Engineer: The target is ferrous iron transport protein B from Bacillota, possibly just one domain of it: MTINIALAGNPNSGKSTLFNALTGANQYVGNWPGVTVEKKTGRYKNDKDVFFTDLPGIYSLSPYTLEEVVSRDFLLNEHPDVIIDVVDASNVERNLYLATQLIEIGIPLILALNMIDVVEKNGDTIDTKKN

The starting nanobody, numbered sequentially along its chain, is: QVQLQESGGGLVQPGGSLRLSCAASGLIIVLLLMGWFRQAPGKEREFVAMIKLSTGKTDYADSVKGRFTISRDNGKNTVYLQMDSLKPEDTAVYYCAARQLILVNGKIEVEPSSWGQGTQVTVSS

Computed backbone of the complex, before any changes:
């Protein structure tokens, strides 16, 4: 019996970095069925029975973009065992909309907060947090 | 690590029934799977049954299909193995096993199987 884990998050949240760290060289790249949106699936580097699906970067599960449609359909139809929502620490509030919609699906959800050190920002200060 | 506590083992006559329980506790982030393995004296540990905690999907060894039923307590980290129509061949130490997502040095990992201490099931006339 395989374990299937979905990675979700906003564009540029660090999701691809986490995906690469978890899978290493064990990645499979193609397209979602019927569309030209890239699909990345990978095997966990430490266990052949654990798989990750790297969903497209999205801001919501509303069915307006191809990325949103394929992500929503995957979560509702393929039933991954857990969703890891990768959150950019500098933009936590922006991710809250996606996170609330992910919670409503009913699949176990983990928020993975990436730490980002920023030299300068437009008047805002970002506290660095470790996960 | 997750800590697993089995209960419900014992001595039973052929054709009888037992219900094993396994409660998961300790440092738990997300439990992915729980299940049962067994080991008879002088034999290798063998798979019995498992359940995905996210979906409730089950899987069974062929030798127990139709006789054993794995289930979970809603919203709790406890699984049960209902063993019916027990045979002398079912005599073994039954181990609970679990897998979870964990954090190691701030990084997400999928834990190898964690094991309980085992509970003896003896089917004898």
């Amino acid at each position: 019996m395989t374990i299937n884990i979905a990675l979700a998050g906003n564009p540029n949240s660090g999701k691809s970095t986490l995906f690469n760290a978890l899978t290493g060289a064990n990645q499979y790249v193609g397209n979602w069925p019927g569309v030209t949106v890239e699909k990345k699936t990978g095997r966990y580097k430490n266990d052949k029975d654990v798989f990750f699906t790297d969903l497209p970067g999205i801001y919501s599960l509303s069915p307006y973009t191809l990325e949103e449609v394929v992500s929503r359909d995957f979560l509702l139809n393929e039933h991954p065992d857990v969703i890891i929502d990768v959150v950019d620490a500098s933009n936590v509030e922006r991710n809250l909309y996606l996170a609330t919609q992910l919670i409503e699906i009913g699949i176990p959800l983990i928020l993975a907060l990436n730490m980002i050190d920023v030299v300068e920002k437009n008047g805002d200060t970002i506290d660095t947090k470790k996960n | 690590q997750v800590q697993l506590q089995e209960s419900g083992g014992g001595l039973v006559q052929p054709g009888g029934s037992l219900r094993l329980s396994c409660a998961a506790s300790g440092l738990i982030i997300v439990l992915l799977l729980m299940g049962w393995f067994r080991q008879a004296p002088g034999k290798e540990r063998e798979f019995v049954a498992m359940i995905k905690l996210s979906t409730g999907k089950t899987d069974y060894a062929d030798s127990v299909k139709g006789r054993f039923t794995i289930s979970r307590d809603n919203g709790k980290n406890t699984v049960y193995l209902q063993m019916d129509s027990l045979k002398p061949e079912d005599t073994a130490v039954y181990y609970c096993a679990a897998r979870q997502l964990i954090l190691v040095n701030g990084k997400i990992e999928v834990e190898p199987s964690s094991w309980g201490q085992g509970t003896q099931v003896t089917v004898s006339s």

Analyst: All structures and outcomes here come from a structure prediction model, and none has been tested experimentally.

Engineer: The first variant makes the binder substitutions V30I, T58I and E109W. V30 in CDR1 rests against target V82 and I110. T58 in CDR2 only grazes target M1, as E109 in CDR3 does target Y44. What happens?

Analyst: The modelled interaction is essentially unchanged, so the starting design stays. I30 adds target P108 to its neighbors, while I58 and W109 remain peripheral, with W109 also brushing target N46. The extra bulk probably buries little new surface.

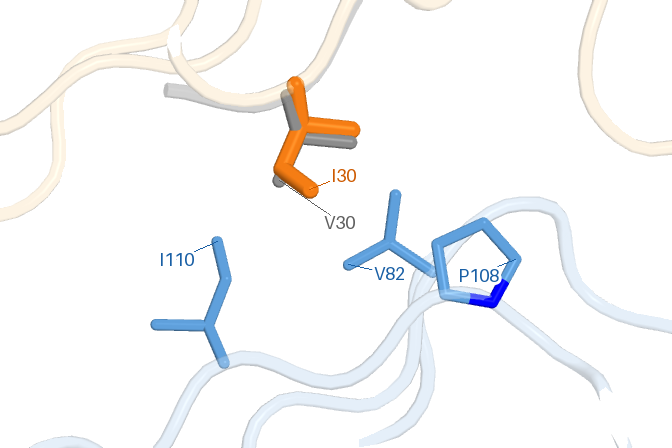
V30I beside target V82, P108 and I110, with the old side chain in gray, the new one in orange and target residues in blue. These views use one predicted model apiece and draw its polar contacts as dashes; a bond that most other predictions lack is treated as absent in the text.

Engineer: What about I29L, K52H and E109Y? I29 in CDR1 skims target I110, and E109 skims Y44. K52 in CDR2 lies against target M1 and D81, forming a salt bridge with D81 and a hydrogen bond to the T2 backbone.

Analyst: That is a predicted gain, and this becomes the best design so far. H52 keeps those neighbors and the T2 bond, but meets D81 with a hydrogen bond in place of the salt bridge. Binder S54 loses its bond to the D81 side chain, and L29 and Y109 stay marginal. A salt bridge at 52 seems dispensable, though no substitution can be credited individually.

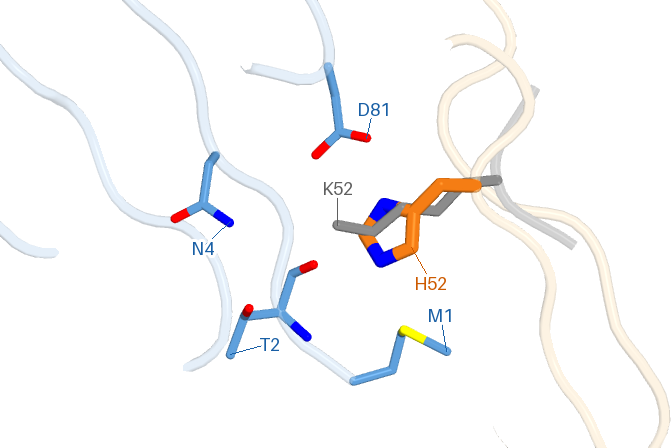
K52H with target M1, T2, N4 and D81.

Engineer: On that design, consider S54R, D59A and I108V. In CDR2, S54 now bonds to the backbone of target D81 and nestles against P108, while D59 contacts target M1. I108 in CDR3 sits against target L22 and I84.

Analyst: The predicted loss is large, and the model cannot place the binder reliably. Arginine may crowd the site at 54, or trimming the other two side chains may remove useful packing. None is kept.

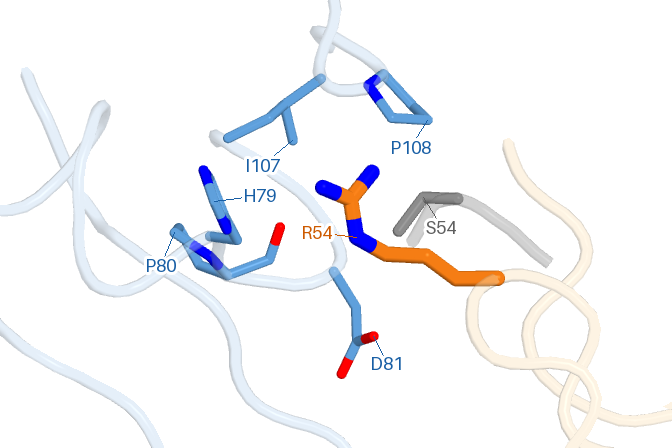
S54R with target H79, P80, D81, I107 and P108.

Engineer: And S54A, L101M and Y109W? S54 has that backbone bond, L101 in CDR3 leans on target I110, and Y109 lightly meets target Y44.

Analyst: The modelled interaction gets much weaker, so these are dropped. A54 still touches target D81 and P108 but has no hydroxyl, and the bond is gone. M101 spreads over target V82, I84 and I110, and W109 settles against N46. The lost bond may contribute, and the broader packing evidently does not rescue the combination.

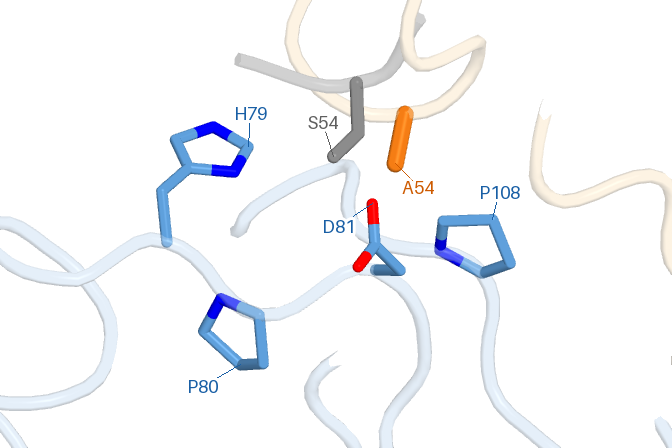
S54A with target H79, P80, D81 and P108.

Engineer: What does R99Y do alone? R99 in CDR3 lies along target I3 and forms a salt bridge with target D47.

Analyst: It is computed to be highly unfavorable, with no dependable binding arrangement, and arginine stays. Tyrosine is neutral and rigid, so it probably sacrifices both the charge pairing with D47 and the flexibility to reach it past I3.

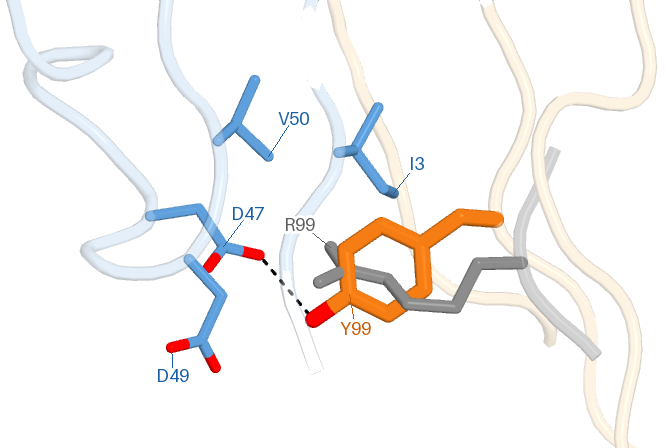
R99Y with target I3, D47, D49 and V50.

Engineer: Suppose S54R comes with G106V and I108M. S54 adjoins target D81 and P108, G106 in CDR3 just reaches target D117, and I108 contacts target L22 and I84.

Analyst: This is expected to reduce affinity sharply, and it is discarded. The binder's position is too uncertain to read contacts. Arginine at 54 is again a suspect, but replacing glycine could also strain the CDR3 loop.

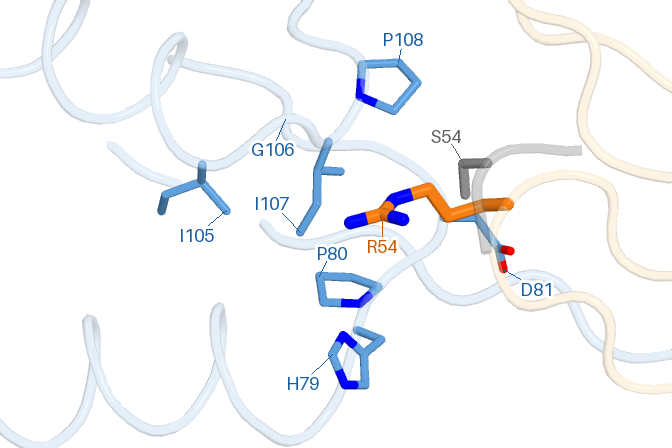
S54R with target H79, P80, D81, P108 and nearby residues.

Engineer: How about L33Y, S54N and V110F? L33 in CDR1 touches target I3, and S54 bonds to the D81 backbone. Binder V110 in CDR3 sits against target Y44 and V50, with its backbone hydrogen bonded to Y44.

Analyst: A large predicted loss follows, without a trustworthy model of the complex, so nothing changes hands. All three side chains grow, and the aromatic rings may not fit where smaller aliphatic groups meet the target's strands.

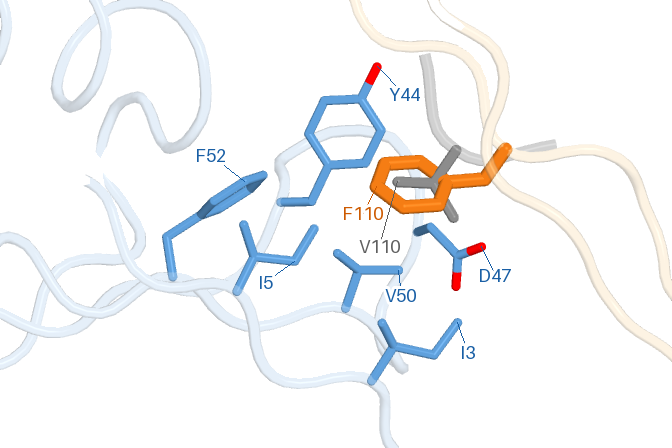
V110F with target I3, I5, Y44, D47, V50 and F52.

Engineer: Take T55L, L101Y and I108W. T55 in CDR2 rests on target H79, L101 on target I110, and I108 on target L22 and I84.

Analyst: The modelled interaction weakens greatly and no clear placement emerges, so the set is rejected. Two large rings in CDR3 could overfill the hydrophobic surface, although leucine at 55 may share the responsibility.

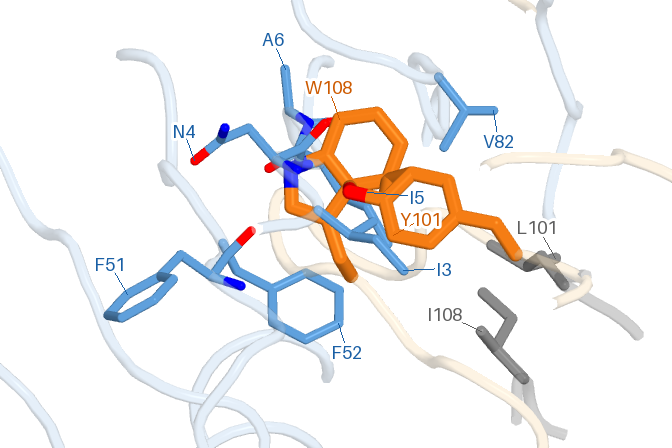
I108W and L101Y overlaid on the earlier design's pose, with target residues including I3, I5, F52 and V82.

Engineer: What about L101N by itself, at that contact with target I110?

Analyst: It is computed to be strongly unfavorable, leaving the binding geometry unresolved, and leucine is retained. Asparagine is close to leucine in size, but its polar amide would probably lose water without finding partners among these nonpolar side chains. Since the methionine and tyrosine variants also fare poorly, shape may matter too, though those carry other substitutions.

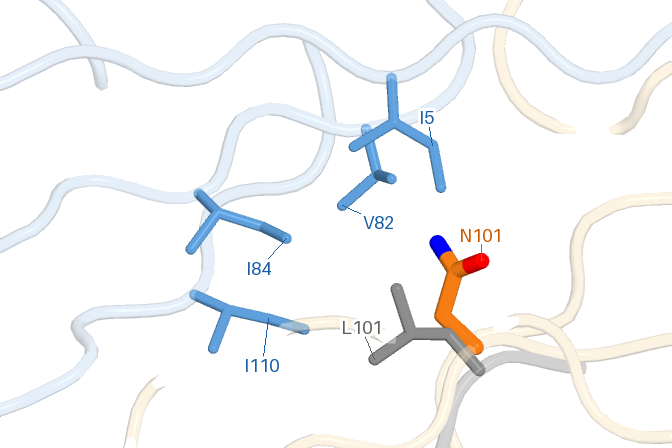
L101N overlaid on the earlier design's pose, with target I5, V82, I84 and I110.

Engineer: And L32G, S54G and I108T? L32 in CDR1 covers target I3 and V82, S54 meets D81 and P108, and I108 meets L22 and I84.

Analyst: The predicted loss is severe, with no credible docking, and none carries forward. The glycines remove side chains and loosen the loops, while threonine brings a hydroxyl to a greasy patch. Any of these could contribute.

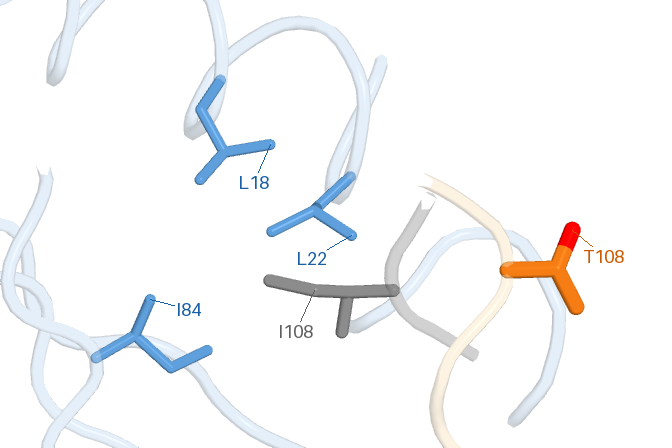
I108T overlaid on the earlier design's pose, with target L18, L22 and I84.

Engineer: What does T55S do, where the threonine rests on target H79?

Analyst: It is expected to enhance affinity, making this the best design so far. S55 keeps the H79 contact. Elsewhere, binder S54 gains a hydrogen bond to target H79, binder K57 gains one to the target E78 backbone, and binder L32 reaches target D81. Removing a methyl group may let CDR2 settle more comfortably against this stretch.

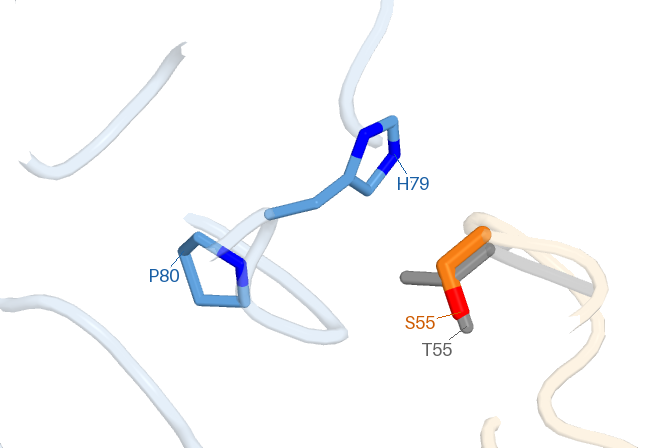
T55S with target H79 and P80.

Engineer: Building on that, consider L33I, K107E and S113Y. L33 touches target I3, while K107 and S113 in CDR3 have no consistent target partners.

Analyst: The combination is computed to be favorable and takes over as the best design so far. I33 stays on I3, E107 brushes target N131, and Y113 still has no lasting contact. Binder I108 regains its contact with target L22, which had lapsed. A subtle loop adjustment is possible, but the contacts do not identify the cause.

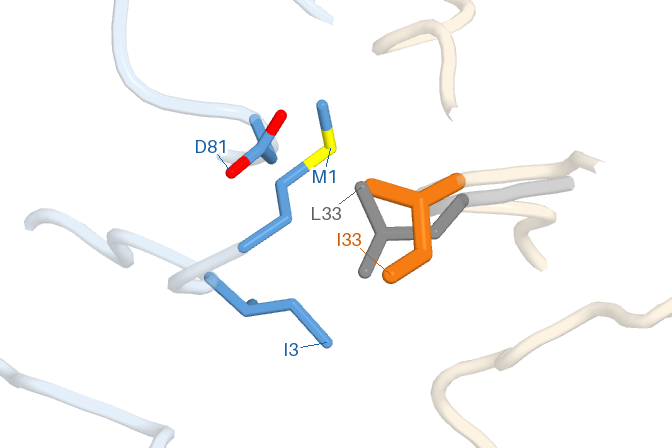
L33I with target M1, I3 and D81.

Engineer: What about S54D, R99K and V110I? In this design S54 leans on target P108, R99 lies on I3 and pairs with D47, and binder V110 holds target Y44 and V50.

Analyst: The modelled interaction gets weaker, so these are left out. K99 preserves the I3 contact and salt bridge, binder I110 keeps its contacts and adds target I5, and D54 bonds to target H79 while staying on P108. Binder H52 recovers a bond to the target T2 backbone and L103 reaches target T128, but L32 loses target D81. These contacts do not readily explain the loss, though aspartate near the acidic D81 could be costly.

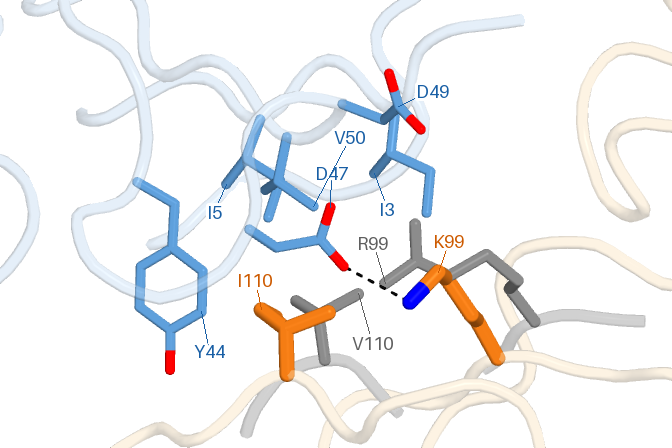
V110I and R99K with target I3, I5, Y44, D47, D49 and V50.

Engineer: And K57R alone? K57 in CDR2 hydrogen bonds to the backbone of target E78, a helix residue.

Analyst: Predicted affinity is about level, so lysine stays. R57 makes the same bond, which suggests that either long, basic side chain can serve as the donor.

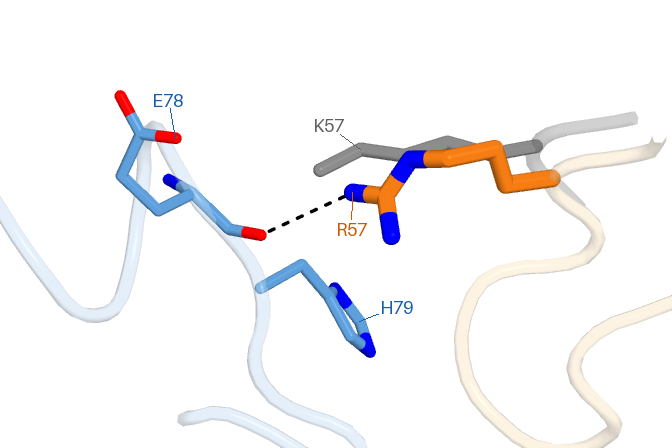
K57R with target E78 and H79.

Engineer: What if K57R is joined by L53M and E111T? K57 has its E78 bond, while L53 in CDR2 and E111 in CDR3 make no regular contact with the target.

Analyst: There is no appreciable predicted change, and they are not adopted. R57 now bonds to the backbone at both target E78 and H79, while M53 and T111 remain unengaged. An added hydrogen bond at an exposed edge may merely replace one with water.

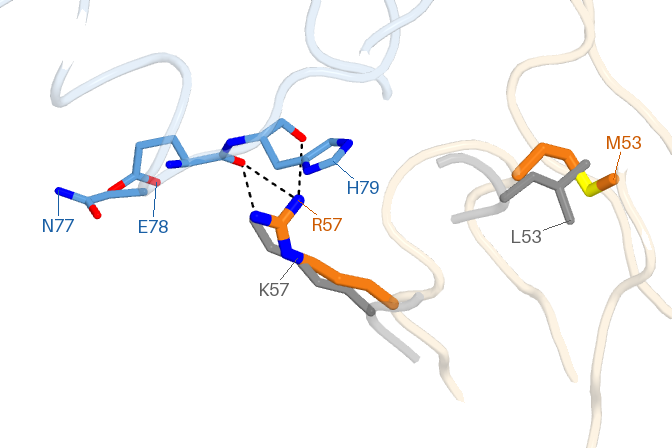
K57R and L53M with target N77, E78 and H79.

Engineer: Which design is best overall?

Analyst: The one carrying I29L, L33I, K52H, T55S, K107E, E109Y and S113Y. It has a confidently modelled interface and a large predicted gain over the start: QVQLQESGGGLVQPGGSLRLSCAASGLILVLLIMGWFRQAPGKEREFVAMIHLSSGKTDYADSVKGRFTISRDNGKNTVYLQMDSLKPEDTAVYYCAARQLILVNGEIYVEPYSWGQGTQVTVSS

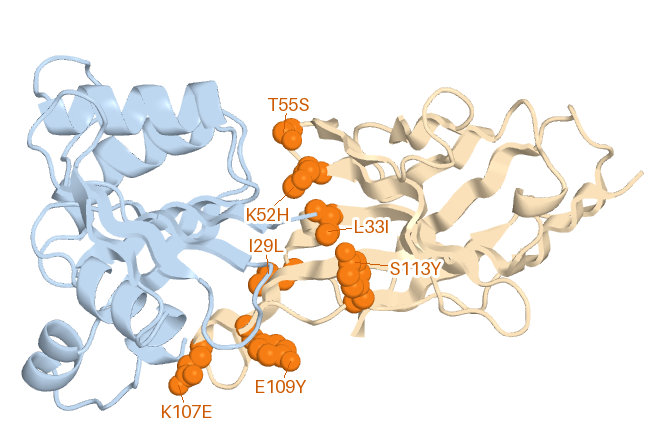
The whole final complex, with the target in pale blue, the binder in pale orange and side chains that differ from the start as orange spheres.

Engineer: What does this target want from a binder?

Analyst: The predictions favor medium-sized aliphatic side chains over its hydrophobic strands and their surroundings. Binder V30 covers target P108 and I110, L32 covers I3 and V82, and I33 covers I3. In CDR3, L101 meets target I110, I108 meets L22 and I84, and V110 meets V50 and Y44, also bonding to Y44 through its backbone.

Around that core, they favor arginine at binder 99 to pair with target D47, M50 against target M1, and histidine at 52 to bond with target D81. Small serines suit binder 54 and 55 beside target P108 and H79, and either lysine or arginine at 57 reaches the target E78 backbone.

The clearest things to avoid are tyrosine at 99 and asparagine at 101, each a large predicted loss alone. Aromatic rings at 33, 101, 108 or 110, glycine at 32, and replacements for S54 or I108 also look risky, but that evidence comes only from combined substitutions.